Sequence variants of a minibinder against a streptococcal DUF5082 domain-containing protein

The target is a DUF5082 domain-containing protein from Streptococcus.

Target sequence: MSASQNTINLQNEITAIDTKITALNNASSKIDGVKVKVKTTKDDMSSLHIAGQKYDEEYEDEQSGIKACKKKITSKKTSVKEVIDEQIGVLQTYRMIVSAELLASKAADKLREKYEKMKGGK

Starting binder sequence: LKEKLKKAVEFFRGNERDFRRLVREVARMERKGKGSPALAREIREEAESLARVAKAQAKLMEKLIDEM

Structure prediction before any mutation:
Amino acid sequence: MSASQNTINLQNEITAIDTKITALNNASSKIDGVKVKVKTTKDDMSSLHIAGQKYDEEYEDEQSGIKACKKKITSKKTSVKEVIDEQIGVLQTYRMIVSAELLASKAADKLREKYEKMKGGK
Amino acid sequence: LKEKLKKAVEFFRGNERDFRRLVREVARMERKGKGSPALAREIREEAESLARVAKAQAKLMEKLIDEM
């Protein structure tokens, strides 16, 4: 059975959508992994309690700035992931429409073949 | 997304038109005695069913557009 060019084009469109969804899912998952590593590195320095009197206002100002930067990075990572996940949802909806078109195109191809056999005799 | 839905409406309305045309063409061939009567009936019934499905799909997509 030979597929029409319309059926071939629709199948190729589905393949392209699936490739994009897979790439976006991989990107979304990798963002989650990076978030954990940043939190672990900077918390250990304060566990040595204040026996040596090295604590001063400049140290607190630096720690406050580091915390603010960590919050900004975490917030930006969350915002990027939300955009990615939203784009996946749009692609999934687009795929549903193309799938309905593909099913209809395959049915039309099959019916056209039956009609041509009937018209051309046995 | 809205643009894709509009194209899908046009796709399914075109399908409905084409299937209904096929029904008329097969009916004409039946009156002329061309081809197997069983095959002609099968093609007409299938084309009529596909025309109804195409019409329903177009209406569904139009409702989705109206909700956007």
């Amino acid at each position: 059975m030979s597929a029409s060019q319309n059926t071939i084009n629709l199948q190729n469109e589905i393949t392209a959508i699936d490739t994009k969804i897979t790439a976006l899912n991989n990107a979304s998952s990798k963002i989650d992994g990076v978030k954990v590593k940043v939190k672990t590195t900077k918390d250990d320095m304060s566990s040595l309690h204040i026996a040596g009197q090295k604590y001063d206002e400049e140290y607190e100002d630096e720690q406050s700035g580091i915390k603010a930067c960590k919050k900004k990075i975490t917030s930006k990572k969350t915002s990027v992931k939300e955009v990615i996940d939203e784009q996946i949802g749009v692609l999934q909806t687009y795929r549903m429409i193309v799938s309905a078109e593909l099913l209809a195109s395959k049915a039309a191809d099959k019916l056209r073949e039956k009609y041509e056999k009937m018209k051309g005799g046995k | 997304l809205k643009e894709k839905l509009k194209k899908a409406v046009e796709f399914f309305r075109g399908n409905e038109r084409d299937f209904r045309r096929l029904v008329r063409e097969v009916a004409r061939m039946e009156r002329k005695g061309k081809g197997s009567p069983a095959l002609a009936r099968e093609i007409r019934e299938e084309a009529e069913s596909l025309a109804r499905v195409a019409k329903a799909q177009a209406k569904l997509m139009e409702k989705l557009i109206d909700e956007m």

All structures and changes in binding described here come from computation, and none is an experimental observation.

Variant 1. M29V/A40L is predicted to impair binding severely. In the parent, M29 on the binder's first helix lies against target Y115, M118 and K119, while A40 on the second helix grazes target M118. Valine is shorter and less suited to a helix, and leucine may crowd M118. The variant has no reliable modelled pose, so neither explanation can be checked. The starting design remains the parent.

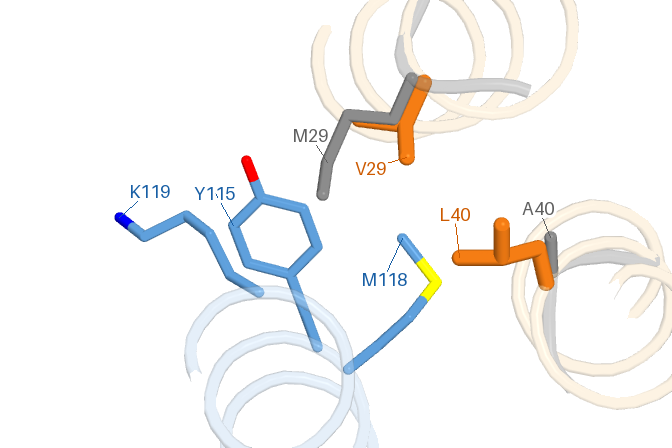
M29V/A40L overlaid on the parent's pose near target Y115, M118 and K119, with old side chains in gray, new ones in orange and target residues in blue. Dashes in these pictures mark polar contacts in a single prediction; the text counts only contacts that most of the models share.

Variant 2. F11N/E46Y is predicted to impair binding. Binder F11 rests on target E101, and binder E46 lies against target L111 while forming a salt bridge with K114. The edits remove an aromatic surface from the first helix and a complementary charge from the second. Either loss could matter, but the variant's placement is uncertain. Neither edit is kept.

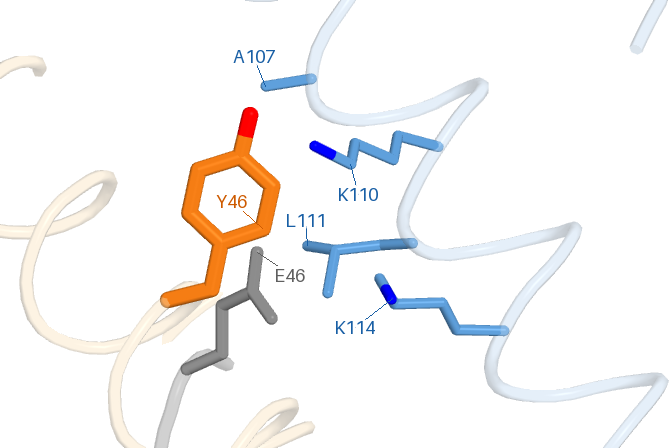
E46Y with target A107, K110, L111 and K114.

Variant 3. Q57N alone is predicted to impair binding, and is discarded. Q57, on the binder's second helix, has no persistent contact with the target, and the variant cannot be placed with confidence, so contacts do not explain the result. Asparagine's lower helix propensity is one possible cause.

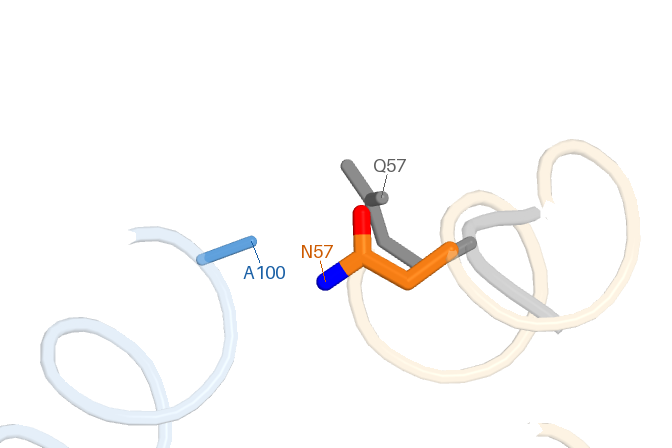
Q57N overlaid on the parent's pose near target A100.

Variant 4. For F19M/V26H/E46M, the prediction is greatly impaired binding. In the parent, binder F19 covers target A108 and L111, and binder V26 sits against target Y115 and M118. The edits replace a rigid ring with a flexible chain, put a polar ring into a nonpolar patch and remove the charge that E46 offers target K114. No dependable pose emerges to separate these effects, and the parent is unchanged.

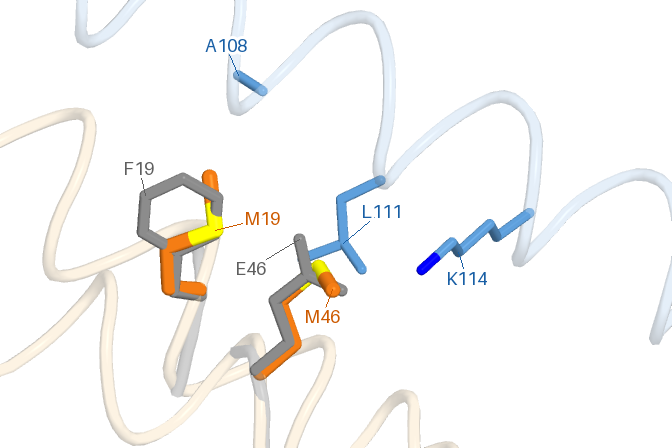
E46M and F19M overlaid on the parent's pose near target A108, L111 and K114.

Variant 5. E46N is predicted to impair binding on its own. Glutamate at this binder position is long enough to lie along target L111 and carries a charge that pairs with target K114. Asparagine is shorter and neutral, and probably serves both roles less well, although the variant's pose is unresolved. E46 stays.

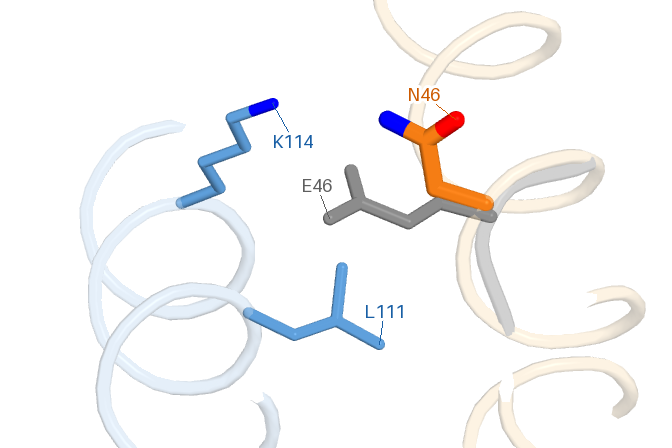
E46N overlaid on the parent's pose near target L111 and K114.

Variant 6. K4R/F11L/M29E is predicted to leave binding essentially unchanged. Binder R4 reproduces the lysine's packing on target Y94 and I97 and its salt bridge to E101. Binder L11 only brushes target E101, and E29 keeps target Y115 but loses M118 and K119. Elsewhere, binder A40 and L50 gain contact with target M118 and L111, respectively, while binder E25 loses its hydrogen bond to target Y115 and I43 leaves L111. Gains and losses may cancel, and the variant is not adopted.

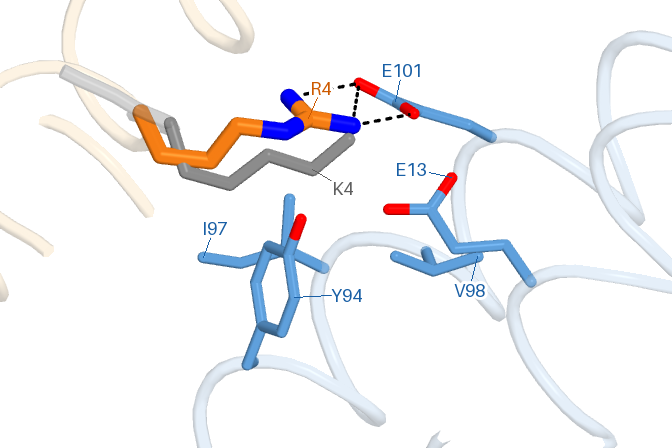
K4R with target E13, Y94, I97, V98 and E101.

Variant 7. E25Y/M61L is predicted to impair binding substantially. E25, on the binder's first helix, hydrogen-bonds to target Y115, and M61, late in the second helix, rests on target I97. A bulky ring and a branched side chain may fit these sites poorly, but without a trustworthy pose the loss cannot be assigned to either. Both edits are dropped.

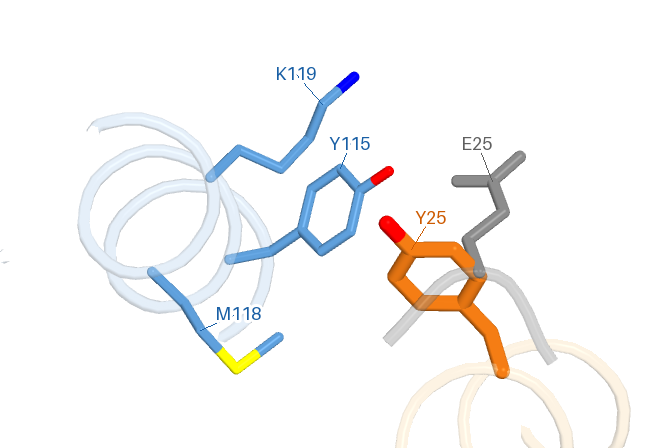
E25Y with target Y115, M118 and K119.

Variant 8. K4R/L39Q is predicted to improve binding. Binder R4 keeps the salt bridge to target E101 and the packing on Y94, gives up I97 and adds a salt bridge to target E13. Arginine's broad charged group is well suited to spanning neighbouring carboxylates. Binder Q39 lies against target M118 as leucine did, and binder L1 gains a backbone hydrogen bond to target Y94. The added polar contacts may account for the gain, though K4R produces neither in variant 6 and is not tested alone. This variant becomes the parent.

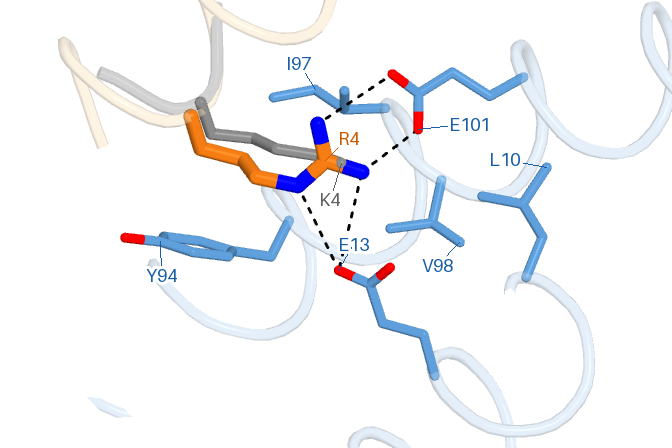
K4R with target L10, E13, Y94, I97, V98 and E101.

Variant 9. Q39L/E42Q is predicted to impair binding. The restored binder L39 still meets target M118, whereas Q42 exchanges the glutamate's salt bridge with target K114 for a marginal contact. Losing that charge pair is a plausible cause, although the reversal at position 39 may also contribute. The parent keeps Q39 and E42.

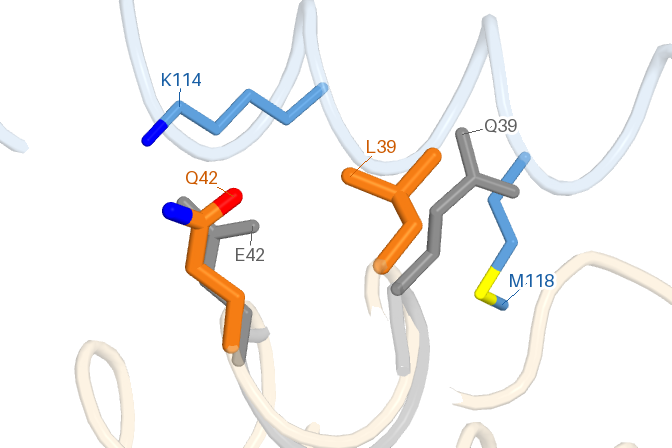
Q39L/E42Q with target K114 and M118.

Variant 10. With L1F, binding is predicted to be impaired. At the binder's N-terminus, phenylalanine retains leucine's packing on target T93 and Y94 and also reaches I97, but the backbone hydrogen bond to Y94 disappears. The larger ring may shift the terminus, with the extra packing failing to compensate. L1 is retained.

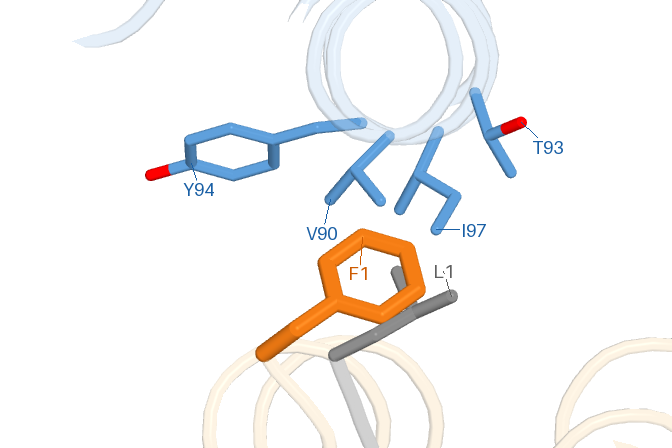
L1F with target V90, T93, Y94 and I97.

Variant 11. F12P/E42K/E46T is predicted to impair binding drastically. Binder F12 covers target A100 and E101, and proline both removes that ring and tends to break a helix. Binder E42 and E46 each pair with target K114 in the parent, so the other edits replace attraction with likely repulsion. The variant adopts no well-defined pose, and none of its edits is carried forward.

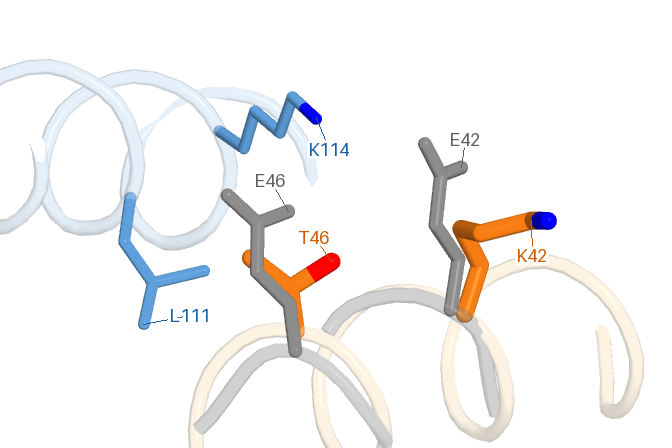
E46T and E42K overlaid on the parent's pose near target L111 and K114.

Variant 12. A8L/F19L is predicted to impair binding markedly. On the binder's first helix, A8 sits at the edge of contact with target I97 and E101, and F19 lies over target A108 and L111. Leucine may be too large for the first site and too small for the second, but the modelled placement is too uncertain to tell. The parent stands.

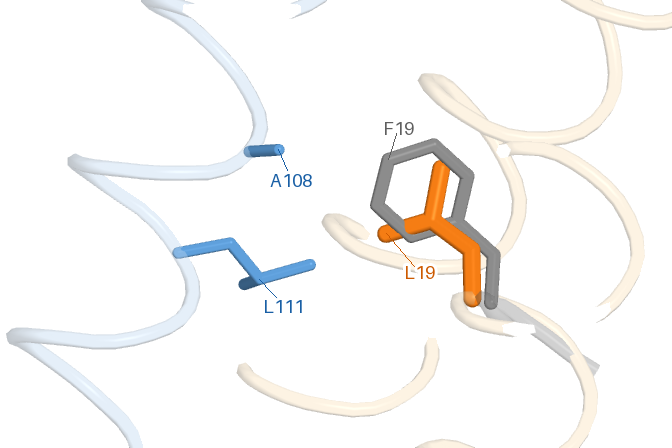
F19L overlaid on the parent's pose near target A108 and L111.

Variant 13. L50Q is predicted to improve binding. Glutamine on the binder's second helix rests against target A107, just as leucine did. Binder E25 loses its hydrogen bond to target Y115 and binder I43 loses contact with target L111, so the contacts offer no clear reason for the gain. The site evidently accepts a polar side chain, and this variant is the new parent.

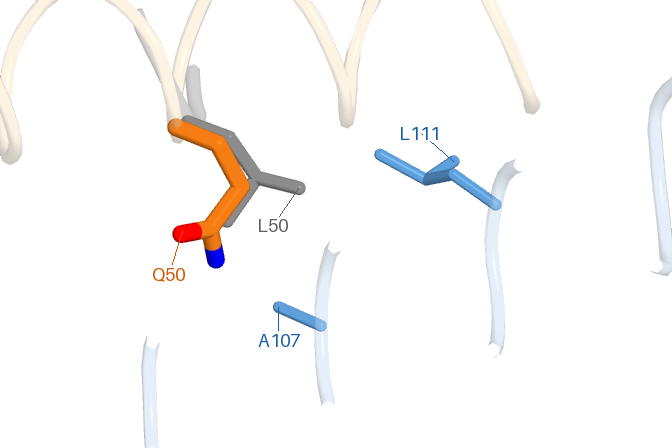
L50Q with target A107 and L111.

Variant 14. For L5S/E46T, a large impairment of binding is predicted. Binder L5 packs against target I97, which the small, polar serine scarcely reaches. Binder T46 maintains contact with target L111, but binder V26 loses target M118 and Q50 loses A107. Packing thus thins at both ends of the interface, perhaps aided by the lower helix propensity of both new residues. The edits are set aside.

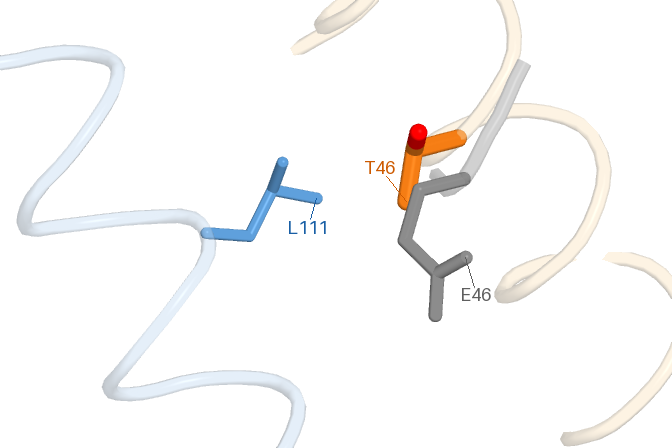
E46T with target L111.

Variant 15. L5K/I43F is predicted to impair binding. Binder K5 still lies on target I97, though it brings a charge to a nonpolar partner. Binder F43 adds target L111 to the isoleucine's contacts with K114, Y115 and M118. Binder A8, F11 and Q50 gain packing, but F11 leaves target L10, L22 leaves target L111, and L1 loses its hydrogen bond to target Y94. The new ring may displace useful contacts as it makes its own. The parent is kept.

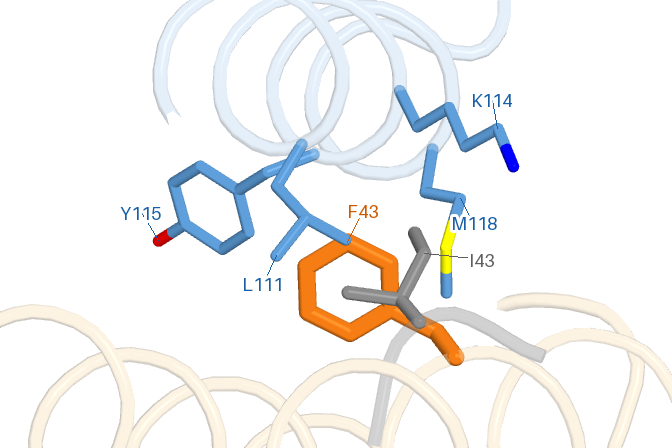
I43F with target L111, K114, Y115 and M118.

Variant 16. F12Y/Q50L is predicted to impair binding strongly. Q50L undoes the gain of variant 13 beside target A107, and F12Y adds a hydroxyl to the binder ring covering target A100 and E101. The size of the loss suggests that the hydroxyl is also poorly accommodated, but there is no credible pose to confirm this. Neither edit is retained.

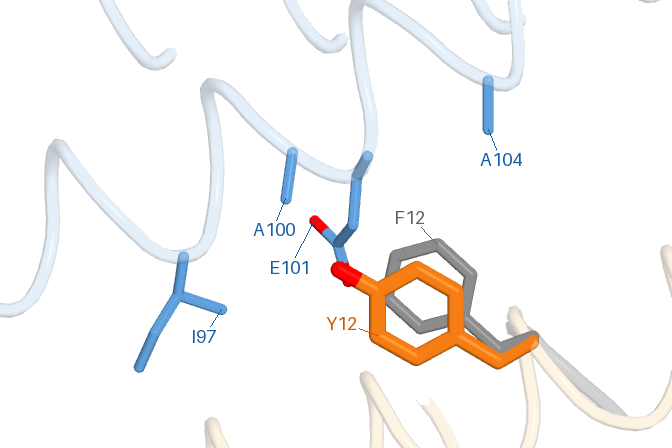
F12Y overlaid on the parent's pose near target I97, A100, E101 and A104.

Variant 17. N15A/M29A/L64M is predicted to improve binding. Binder A15 gives up the asparagine's faint contact with target A104, and A29 only skims target Y115 and M118 and no longer reaches K119. Binder position 64 has no stable target contact before or after. The gains lie elsewhere, with binder F19 on target A107, A40 on M118 and M61 on I97. The alanines may stabilize the first helix or let the binder settle closer, but no edit can be credited individually. All three pass into the new parent.

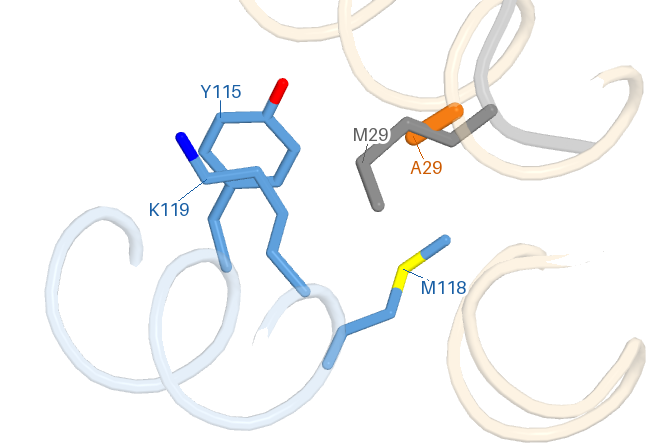
M29A with target Y115, M118 and K119.

Variant 18. F11L is predicted to impair binding. Binder F11 spans target L10 and E101, whereas leucine keeps only E101. The ring's longer reach therefore appears useful, and the same edit in variant 6 may have been offset by the accompanying changes. F11 stays.

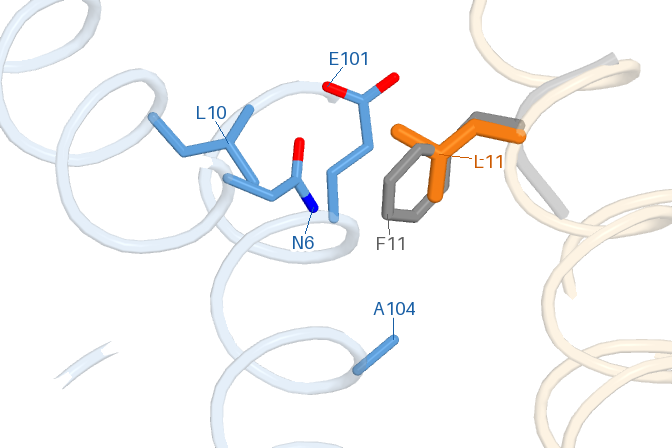
F11L with target N6, L10, E101 and A104.

Variant 19. L1Y/A8L/F11N is predicted to impair binding heavily. Binder Y1 packs on target V90 and Y94, losing T93 and the backbone hydrogen bond. Binder L8 now presses on target Y94, I97 and V98, and N11 hydrogen-bonds to target E101 but abandons target L10. Binder R4 also loses its salt bridge to target E101, and L5 loses I97. The added bulk may push these established contacts apart. The variant is not taken forward.

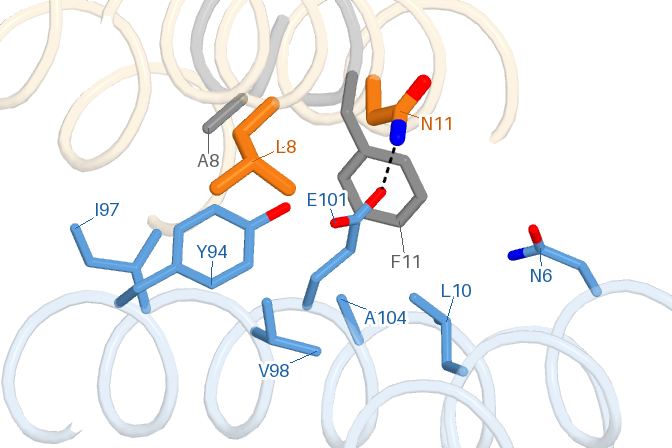
F11N and A8L with target N6, L10, Y94, I97, V98, E101 and A104.

The best design overall is variant 17, which carries K4R/N15A/M29A/L39Q/L50Q/L64M. It has a confidently modelled interface and is predicted to bind far better than the starting design.

Final binder sequence: LKERLKKAVEFFRGAERDFRRLVREVARAERKGKGSPAQAREIREEAESQARVAKAQAKLMEKMIDEM

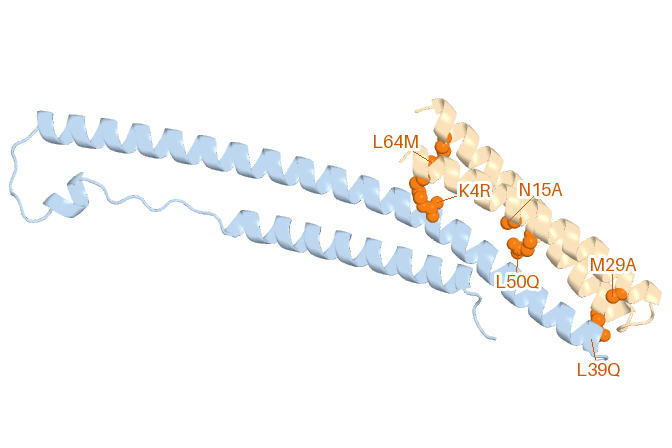
The final complex, with the target in pale blue, the binder in pale orange and side chains that differ from the start as orange spheres.

The predictions favor a binder that lays nonpolar side chains along the target helix from T93 to M118, with complementary charges near each end. At one end, binder L1 meets target T93 and Y94, binder L5 and M61 cover target I97, and R4 pairs with target E13 and E101. In the middle, phenylalanine is preferred at binder position 11 for target L10 and E101, at 12 for A100 and E101, and at 19 for A107, A108 and L111. At the other end, binder L22, V26 and I43 pack around target L111, Y115 and M118, and E42 and E46 flank target K114. Binder positions 39 and 50 accommodate glutamine, and position 29 needs no large side chain.

The same predictions argue against replacing those phenylalanines or glutamates, adding bulk at binder positions 1, 8 or 43, making position 5 polar, or introducing residues that weaken the helices. The evidence is most direct for L1, F11, E46, Q50 and Q57, each tested by a single edit, while the other preferences rest on combined edits or modelled contacts alone.